# Mutational analysis of a nanobody designed against a lipoyl-binding domain protein

The target was a lipoyl-binding domain-containing protein from Bacillaceae.

Target sequence: MIETIVKSSQSPYYEISREDQMILSPFEGTVSEILMKEKAYFYEWEPILTIRTLAGEIKDVSVPFSGSVVQLLVKAGDKIAINTRLASLQDDLLVTGCD

Starting nanobody, numbered sequentially along the chain: EVQLVESGGGVVQPGGSLRLSCAASGFTFRISTMYWYRQAAGIERELIASILSRDITDYVKSVKGRFTISRDNSENTMYLQMNSLRAEDTGLYYCAKGDPAVEIGGEYYAGPPNYWGQGTLVTVSS

Folding the sequences together gives this model.
Amino acid sequence: MIETIVKSSQSPYYEISREDQMILSPFEGTVSEILMKEKAYFYEWEPILTIRTLAGEIKDVSVPFSGSVVQLLVKAGDKIAINTRLASLQDDLLVTGCD
Amino acid sequence: EVQLVESGGGVVQPGGSLRLSCAASGFTFRISTMYWYRQAAGIERELIASILSRDITDYVKSVKGRFTISRDNSENTMYLQMNSLRAEDTGLYYCAKGDPAVEIGGEYYAGPPNYWGQGTLVTVSS
């Protein structure tokens, strides 16, 4: 059985711009790799960065839309906590009007 | 402007079925996380089902196996098929939307809903 875990957060994923999606970390860890540079284009579910958890696991971070990286707010090696801002992304579909 | 309009509520006998619809506009529907919540009198609004862009669904235990959430991205519409209805299912049913989910290590993380519909009333007579 593949279970979807929906985690509630008191912080919105989108804080500063109505056009951008700001990804917040749901747990503690460190940034392992940055896979996409600022202004890079990414496809749906393409990993943007990886996180090392406190247990030592490496996990990809991805989103269900295509678009571009607006801003990277972390670097490889940075410590992260719950609600640490990771990246601001722009959804390509909002700009083009295509679905 | 984000709009969410629920329909399909009504009165039904225990064991009956209803299908709720949520017509959505003003945002990119296919990538958004969509939710059904319900609120019975005297109780806080509760999440009952969610659906992600990949049609990945989740349900609370009390409705799992009886309710089915689905979406039609070509019509910007989400549905809730409610079967085997019980008196406890009586309440005001809300459509809600959130931001696209983030996948981390095979798990999906969604923030809270950020827009709500007006609700549609479901009454299951005992």

All structures and outcomes were computed rather than measured, and real binding may differ.

1. The first design combined I31R in CDR1 with P100E, V102I and G105S in CDR3. I31 and P100 had rested on target F65, V102 had touched target I23, and G105 had formed a backbone hydrogen bond with target D60. The set was predicted to be very harmful, and the starting nanobody remained the baseline. No reliable binding mode emerged, perhaps because two charges had entered a nonpolar contact.

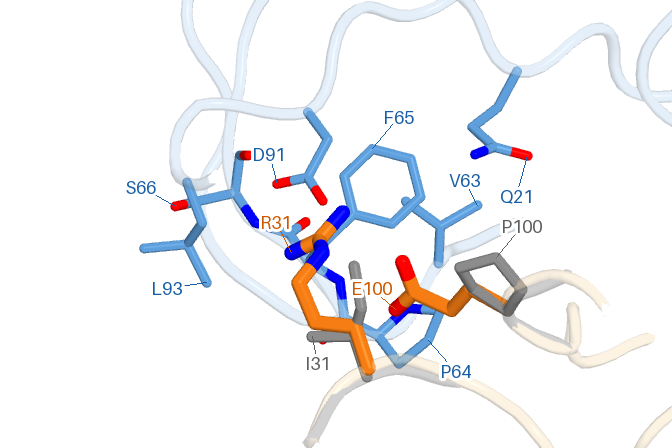
I31R and P100E are overlaid on the earlier pose near target Q21 and F65, with old side chains gray, new ones orange and target residues blue. The close-ups each come from a single predicted structure, whose polar contacts are dashed; a bond that most other predictions lack is treated as absent in the text.

2. R30S shortened a CDR1 arginine that lay against target L93 and D99. It came out behind in the prediction. The nanobody could not be placed confidently, suggesting that arginine's reach or charge mattered beside this acidic stretch.

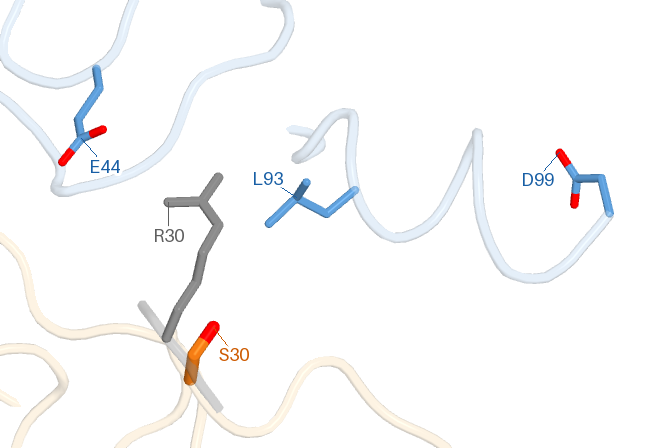
R30S is shown with target E44, L93 and D99.

3. R30I, P100Y, E103A and A110Q were made together. R30 had touched target L93, P100 target F65, and E103 target W45 and S62, while A110 was peripheral. The combination was predicted to be deleterious. With no dependable pose, the cause stayed unclear, although replacing R30 alone had already been costly.

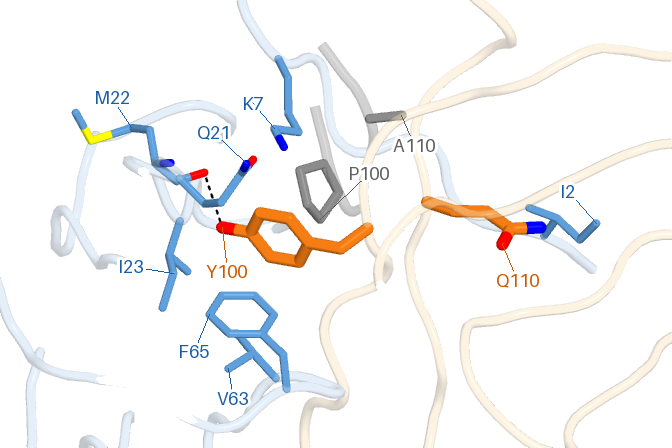
P100Y and A110Q appear with target K7, Q21 and F65.

4. T57Q and D58S changed CDR2 residues that only grazed the target, while P100N and I104N changed CDR3 residues seated on target F65 and F27, respectively. This design fell far behind in the prediction. Its placement was uncertain, plausibly because polar asparagine suited neither hydrophobic patch.

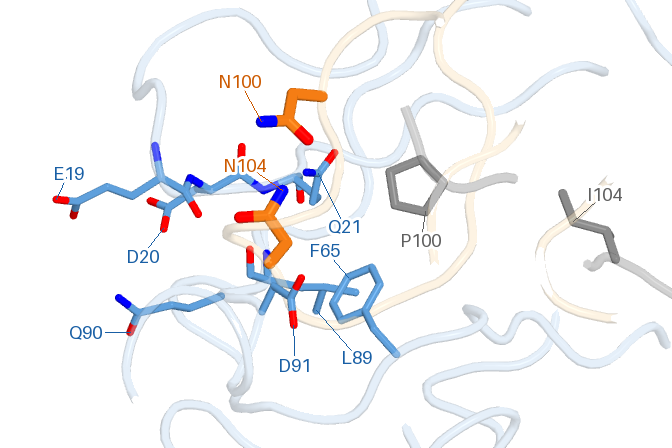
I104N and P100N are overlaid on the earlier pose, with target Q21 and F65 drawn.

5. D99Y replaced a CDR3 aspartate that made only faint contact with target Y14 and Q21. The mutation was predicted to be highly beneficial and entered the baseline. In a shifted pose, tyrosine lay against target M22 and L24 and hydrogen-bonded to target E19 and R85, while binder F27 and T28 reached target D20. A ring tipped with a hydroxyl probably satisfied both the nonpolar and the charged parts of this site.

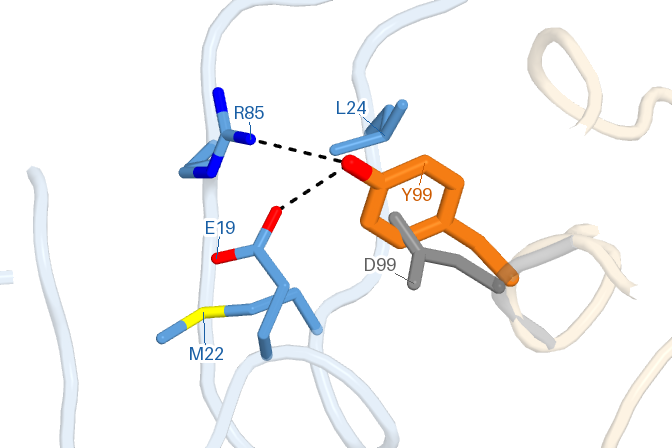
D99Y is shown among target E19, M22, L24 and R85, with the old binder laid onto the new pose.

6. S53A altered a CDR2 serine hydrogen-bonded to the backbone of target P64, and I104V trimmed a residue touching target P26, F27, K59 and V61. The pair came out ahead in the prediction and was carried forward. A53 now met target F65, and V104 kept the same partners. Small nonpolar side chains may have fitted more easily, but neither mutation was tested alone.

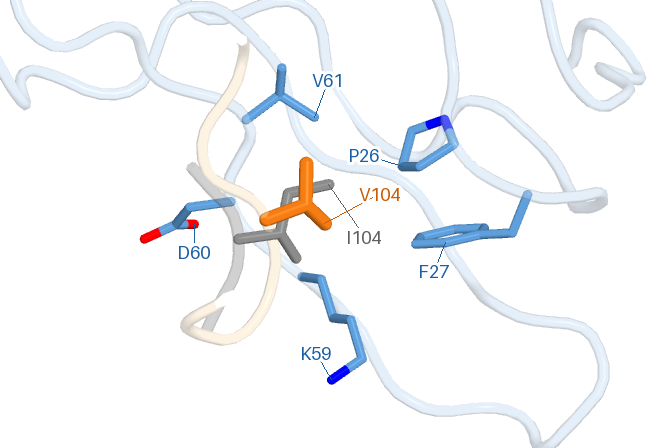
I104V is shown against target P26, F27, K59 and V61.

7. F27R and A53Y replaced binder residues that leaned on target D20 and F65, respectively. Together they were predicted to be harmful. R27 scarcely reached target D20 despite its opposite charge, while Y53 contacted target P64 and F65. Binder R54 lost its packing on that proline, so the larger ring may have crowded its neighbor.

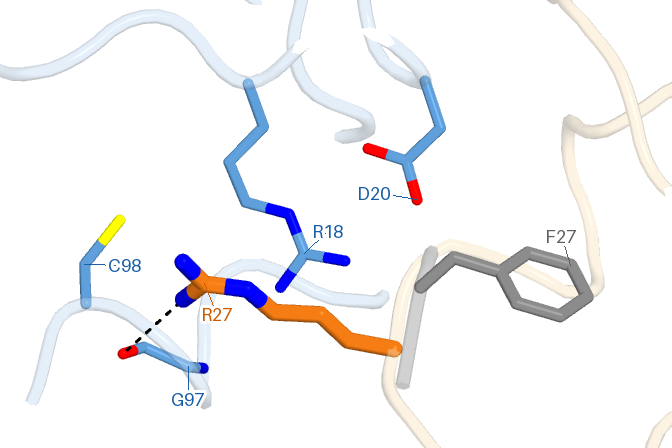
F27R appears beside target R18 and D20.

8. A110G removed a methyl group from a CDR3 position with no persistent target contact. The prediction put it behind the baseline. Some contacts formed elsewhere, but adjacent Y109 lost target S25 and its hydrogen bond to target N83. Glycine's flexibility may have disturbed the loop's shape.

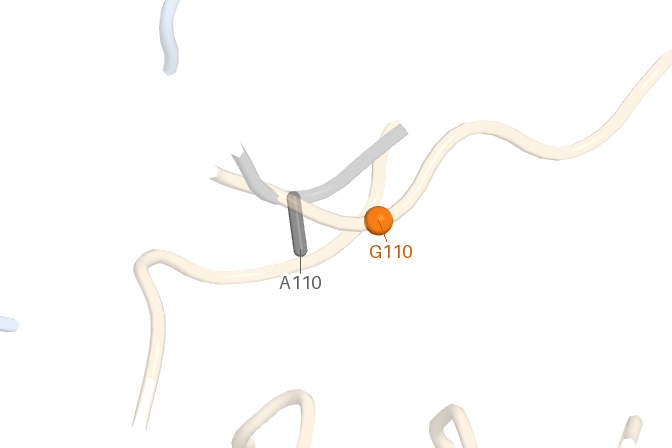
A110G is shown with no target residue close enough to draw.

9. This design carried R30Y, A53V, Y99D and Y109I. R30 had formed a salt bridge with target D91, A53 had touched target F65, and the two tyrosines had hydrogen-bonded to target E19, R85 and N83. The changes were predicted to be deleterious. Those polar bonds disappeared, and binder D99 kept only target M22. These losses probably outweighed the new packing, though no single mutation could be blamed.

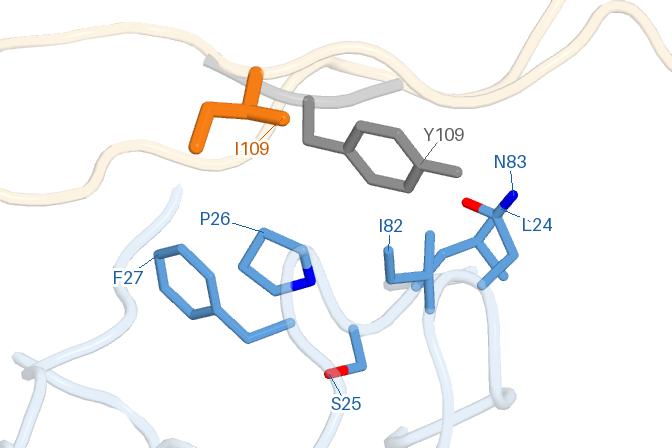
Y109I is shown with target S25, P26, F27 and N83.

10. Y99V exchanged the tyrosine spanning target E19, M22, L24 and R85 for a small branched residue. It was predicted to be very harmful. Valine still touched target M22 and L24 but made neither hydrogen bond, implying that hydrophobic contact alone was insufficient here.

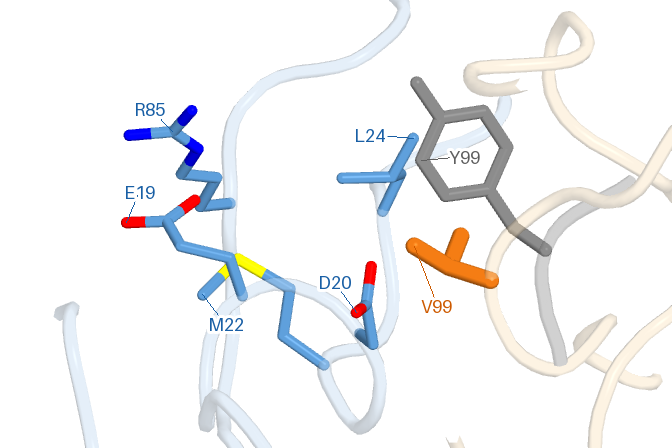
Y99V appears among target E19, M22, L24 and R85.

11. R54G and D55G in CDR2 accompanied E103S and Y108V in CDR3. R54 had engaged target E44 and P64, D55 had no stable partner, and E103 and Y108 had touched target W45. Predicted to be helpful, the set became the baseline. The salt bridge to target E44 vanished, but S103 and V108 still met the tryptophan, and S103 kept the backbone bond to target S62. Binder P100 and A101 gained target I23 and P64, respectively, so the smaller residues may collectively have let CDR3 settle better.

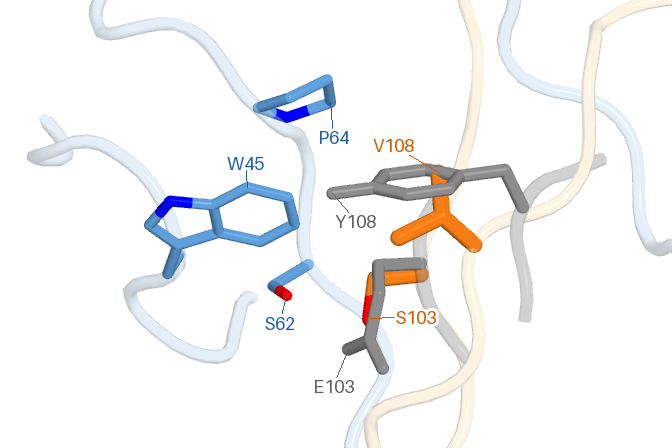
E103S and Y108V are shown with target W45, S62 and P64.

12. I31Y enlarged a CDR1 residue lying against target F65 and D91. It came out behind in the prediction. Tyrosine kept both partners and added target L93, but binder F27 and T28 lost hold of target D20. The extra bulk probably displaced the loop.

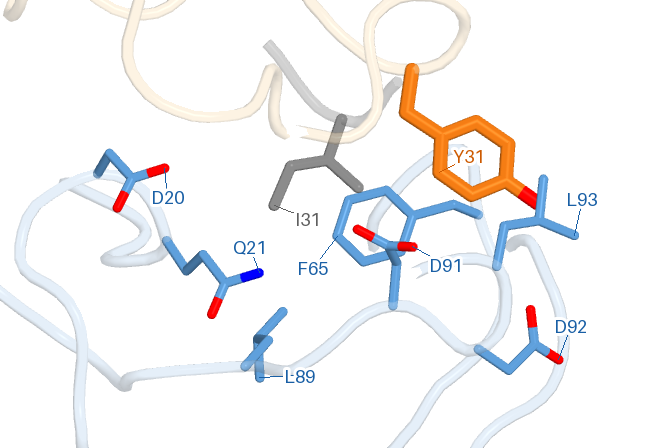
I31Y is shown near target D20, F65, D91 and L93.

13. T28K, I31M, P100Q and G105Q were introduced together. T28 and G105 had hydrogen-bonded to target D20 and D60, respectively, while I31 and P100 shared target F65. The result was predicted to be strongly deleterious. The pose moved, and those bonds gave way to a K28 salt bridge with target D91 and several glutamine hydrogen bonds. The new polar contacts apparently could not repay the disturbed fit.

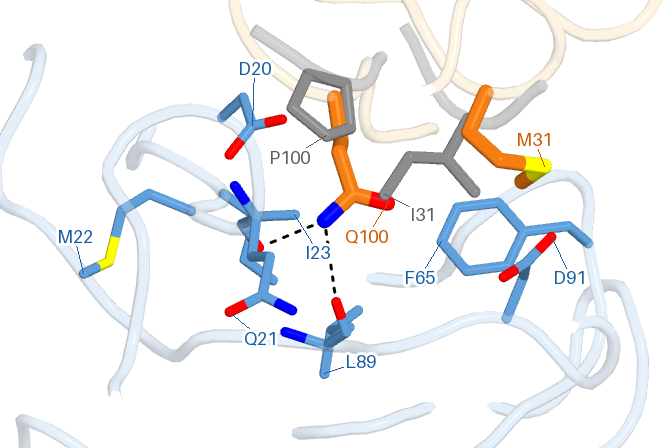
P100Q and I31M appear with target Q21, M22, F65 and L89.

14. R30S and I31L altered two residues touching target D91, while S103Y and V104F enlarged residues at target W45 and in the target's P26, F27, I51 and K59 patch. The prediction placed this design far behind. Both rings found extra partners, but the pose shifted, the salt bridge at binder position 30 disappeared, and P100 left target F65. Lost charge, added bulk or both may have been responsible.

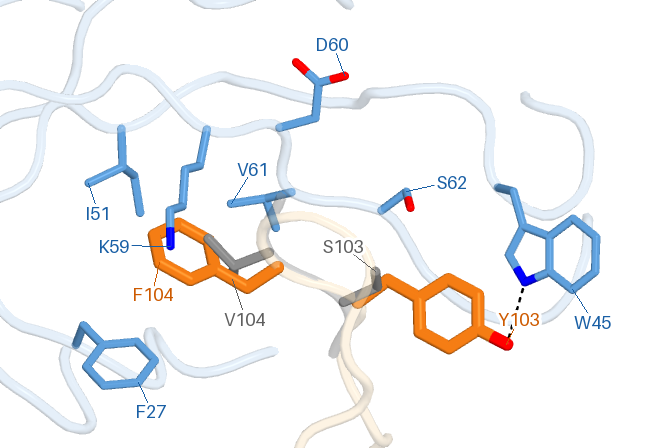
V104F and S103Y are shown with target F27, W45, I51 and K59.

15. T28Q, R30Q and I31L changed the CDR1 cluster around target D20 and D91, and G105R replaced the glycine paired with target D60. The predicted effect was severely harmful. No trustworthy pose remained, possibly because two separate anchoring points had been disturbed at once.

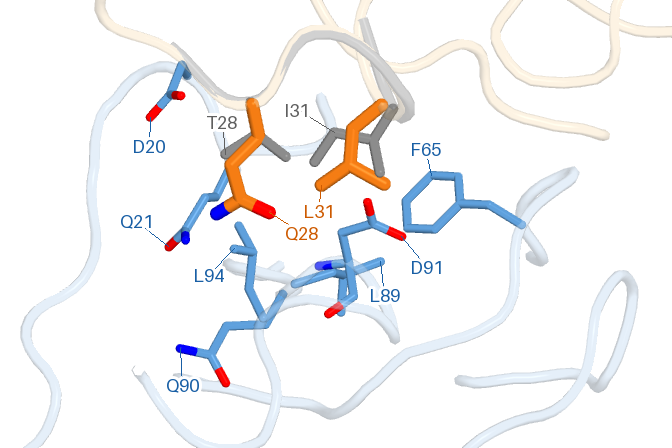
T28Q and I31L are overlaid on the earlier pose near target D20, F65 and D91.

16. T28N, K97R, G105Q and P112M were combined. T28 had bonded to target D20, which K97 only brushed; G105 had paired with target D60, and P112 had rested on target L24. The design was predicted to be deleterious. N28 and Q105 preserved the backbone bonds, but M112 hardly touched the target, and P100 lost target I23 and F65. Poorer nonpolar packing was a plausible cause.

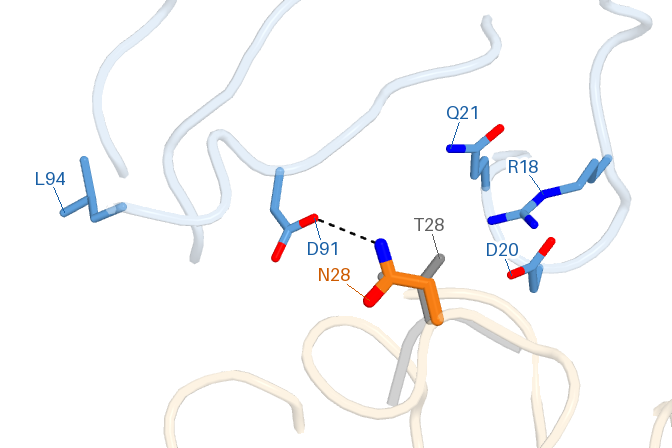
T28N is shown with target D20, Q21 and D91.

17. Y99D restored the original aspartate in place of the tyrosine that contacted target E19, M22, L24 and R85. It came out far behind in the prediction. Those contacts were lost, the pose shifted, and binder T28 no longer bonded to target D20. The new carboxylate lay near that same acidic residue, so repulsion probably compounded the loss of the ring.

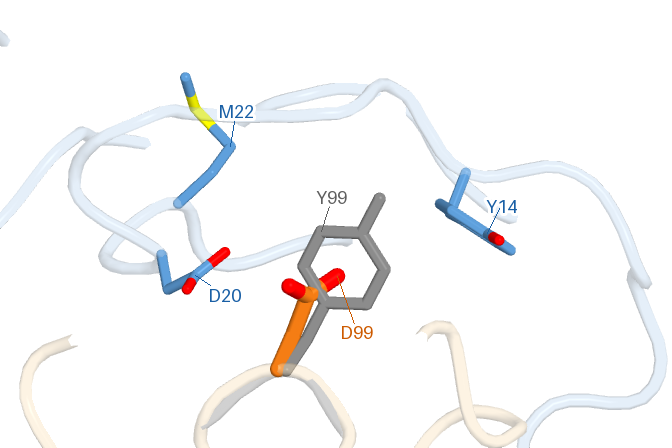
Y99D is shown near target Y14, D20 and M22, with the old binder laid onto the new pose.

The best design overall was design 11, carrying S53A, R54G, D55G, D99Y, E103S, I104V and Y108V. It was predicted to be far ahead of the starting nanobody, with a confidently modelled interface.

Final sequence: EVQLVESGGGVVQPGGSLRLSCAASGFTFRISTMYWYRQAAGIERELIASILAGGITDYVKSVKGRFTISRDNSENTMYLQMNSLRAEDTGLYYCAKGYPAVSVGGEVYAGPPNYWGQGTLVTVSS

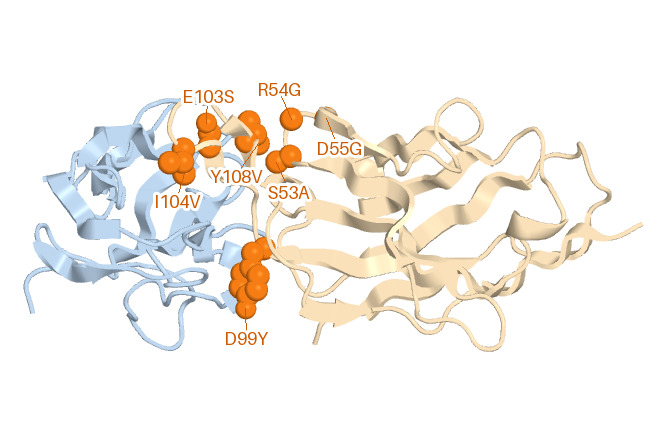
The final complex is shown with the target pale blue, the binder pale orange and side chains differing from the start as orange spheres.

The predictions most clearly favored tyrosine at binder position 99, packing on target M22 and L24 while hydrogen-bonding to target E19 and R85. Further along CDR3, they favored compact residues: P100 on target I23 and F65, V104 on target P26, F27 and I51, and S103 and V108 at target W45. Backbone bonds joined S103 and G105 to the target strand at S62 and D60. Support for these compact residues came only from combined mutations. In CDR1, the preferred arrangement had T28 hydrogen-bonded to target D20, a positive R30 beside target D91, and an aliphatic I31 against target F65.

The predictions disfavored aspartate or valine at binder position 99, serine at 30, tyrosine at 31 and glycine at 110, as well as every combination that replaced P100 or G105. Larger side chains that gained contacts while pulling CDR1 away from target D20 were consistently predicted to be harmful.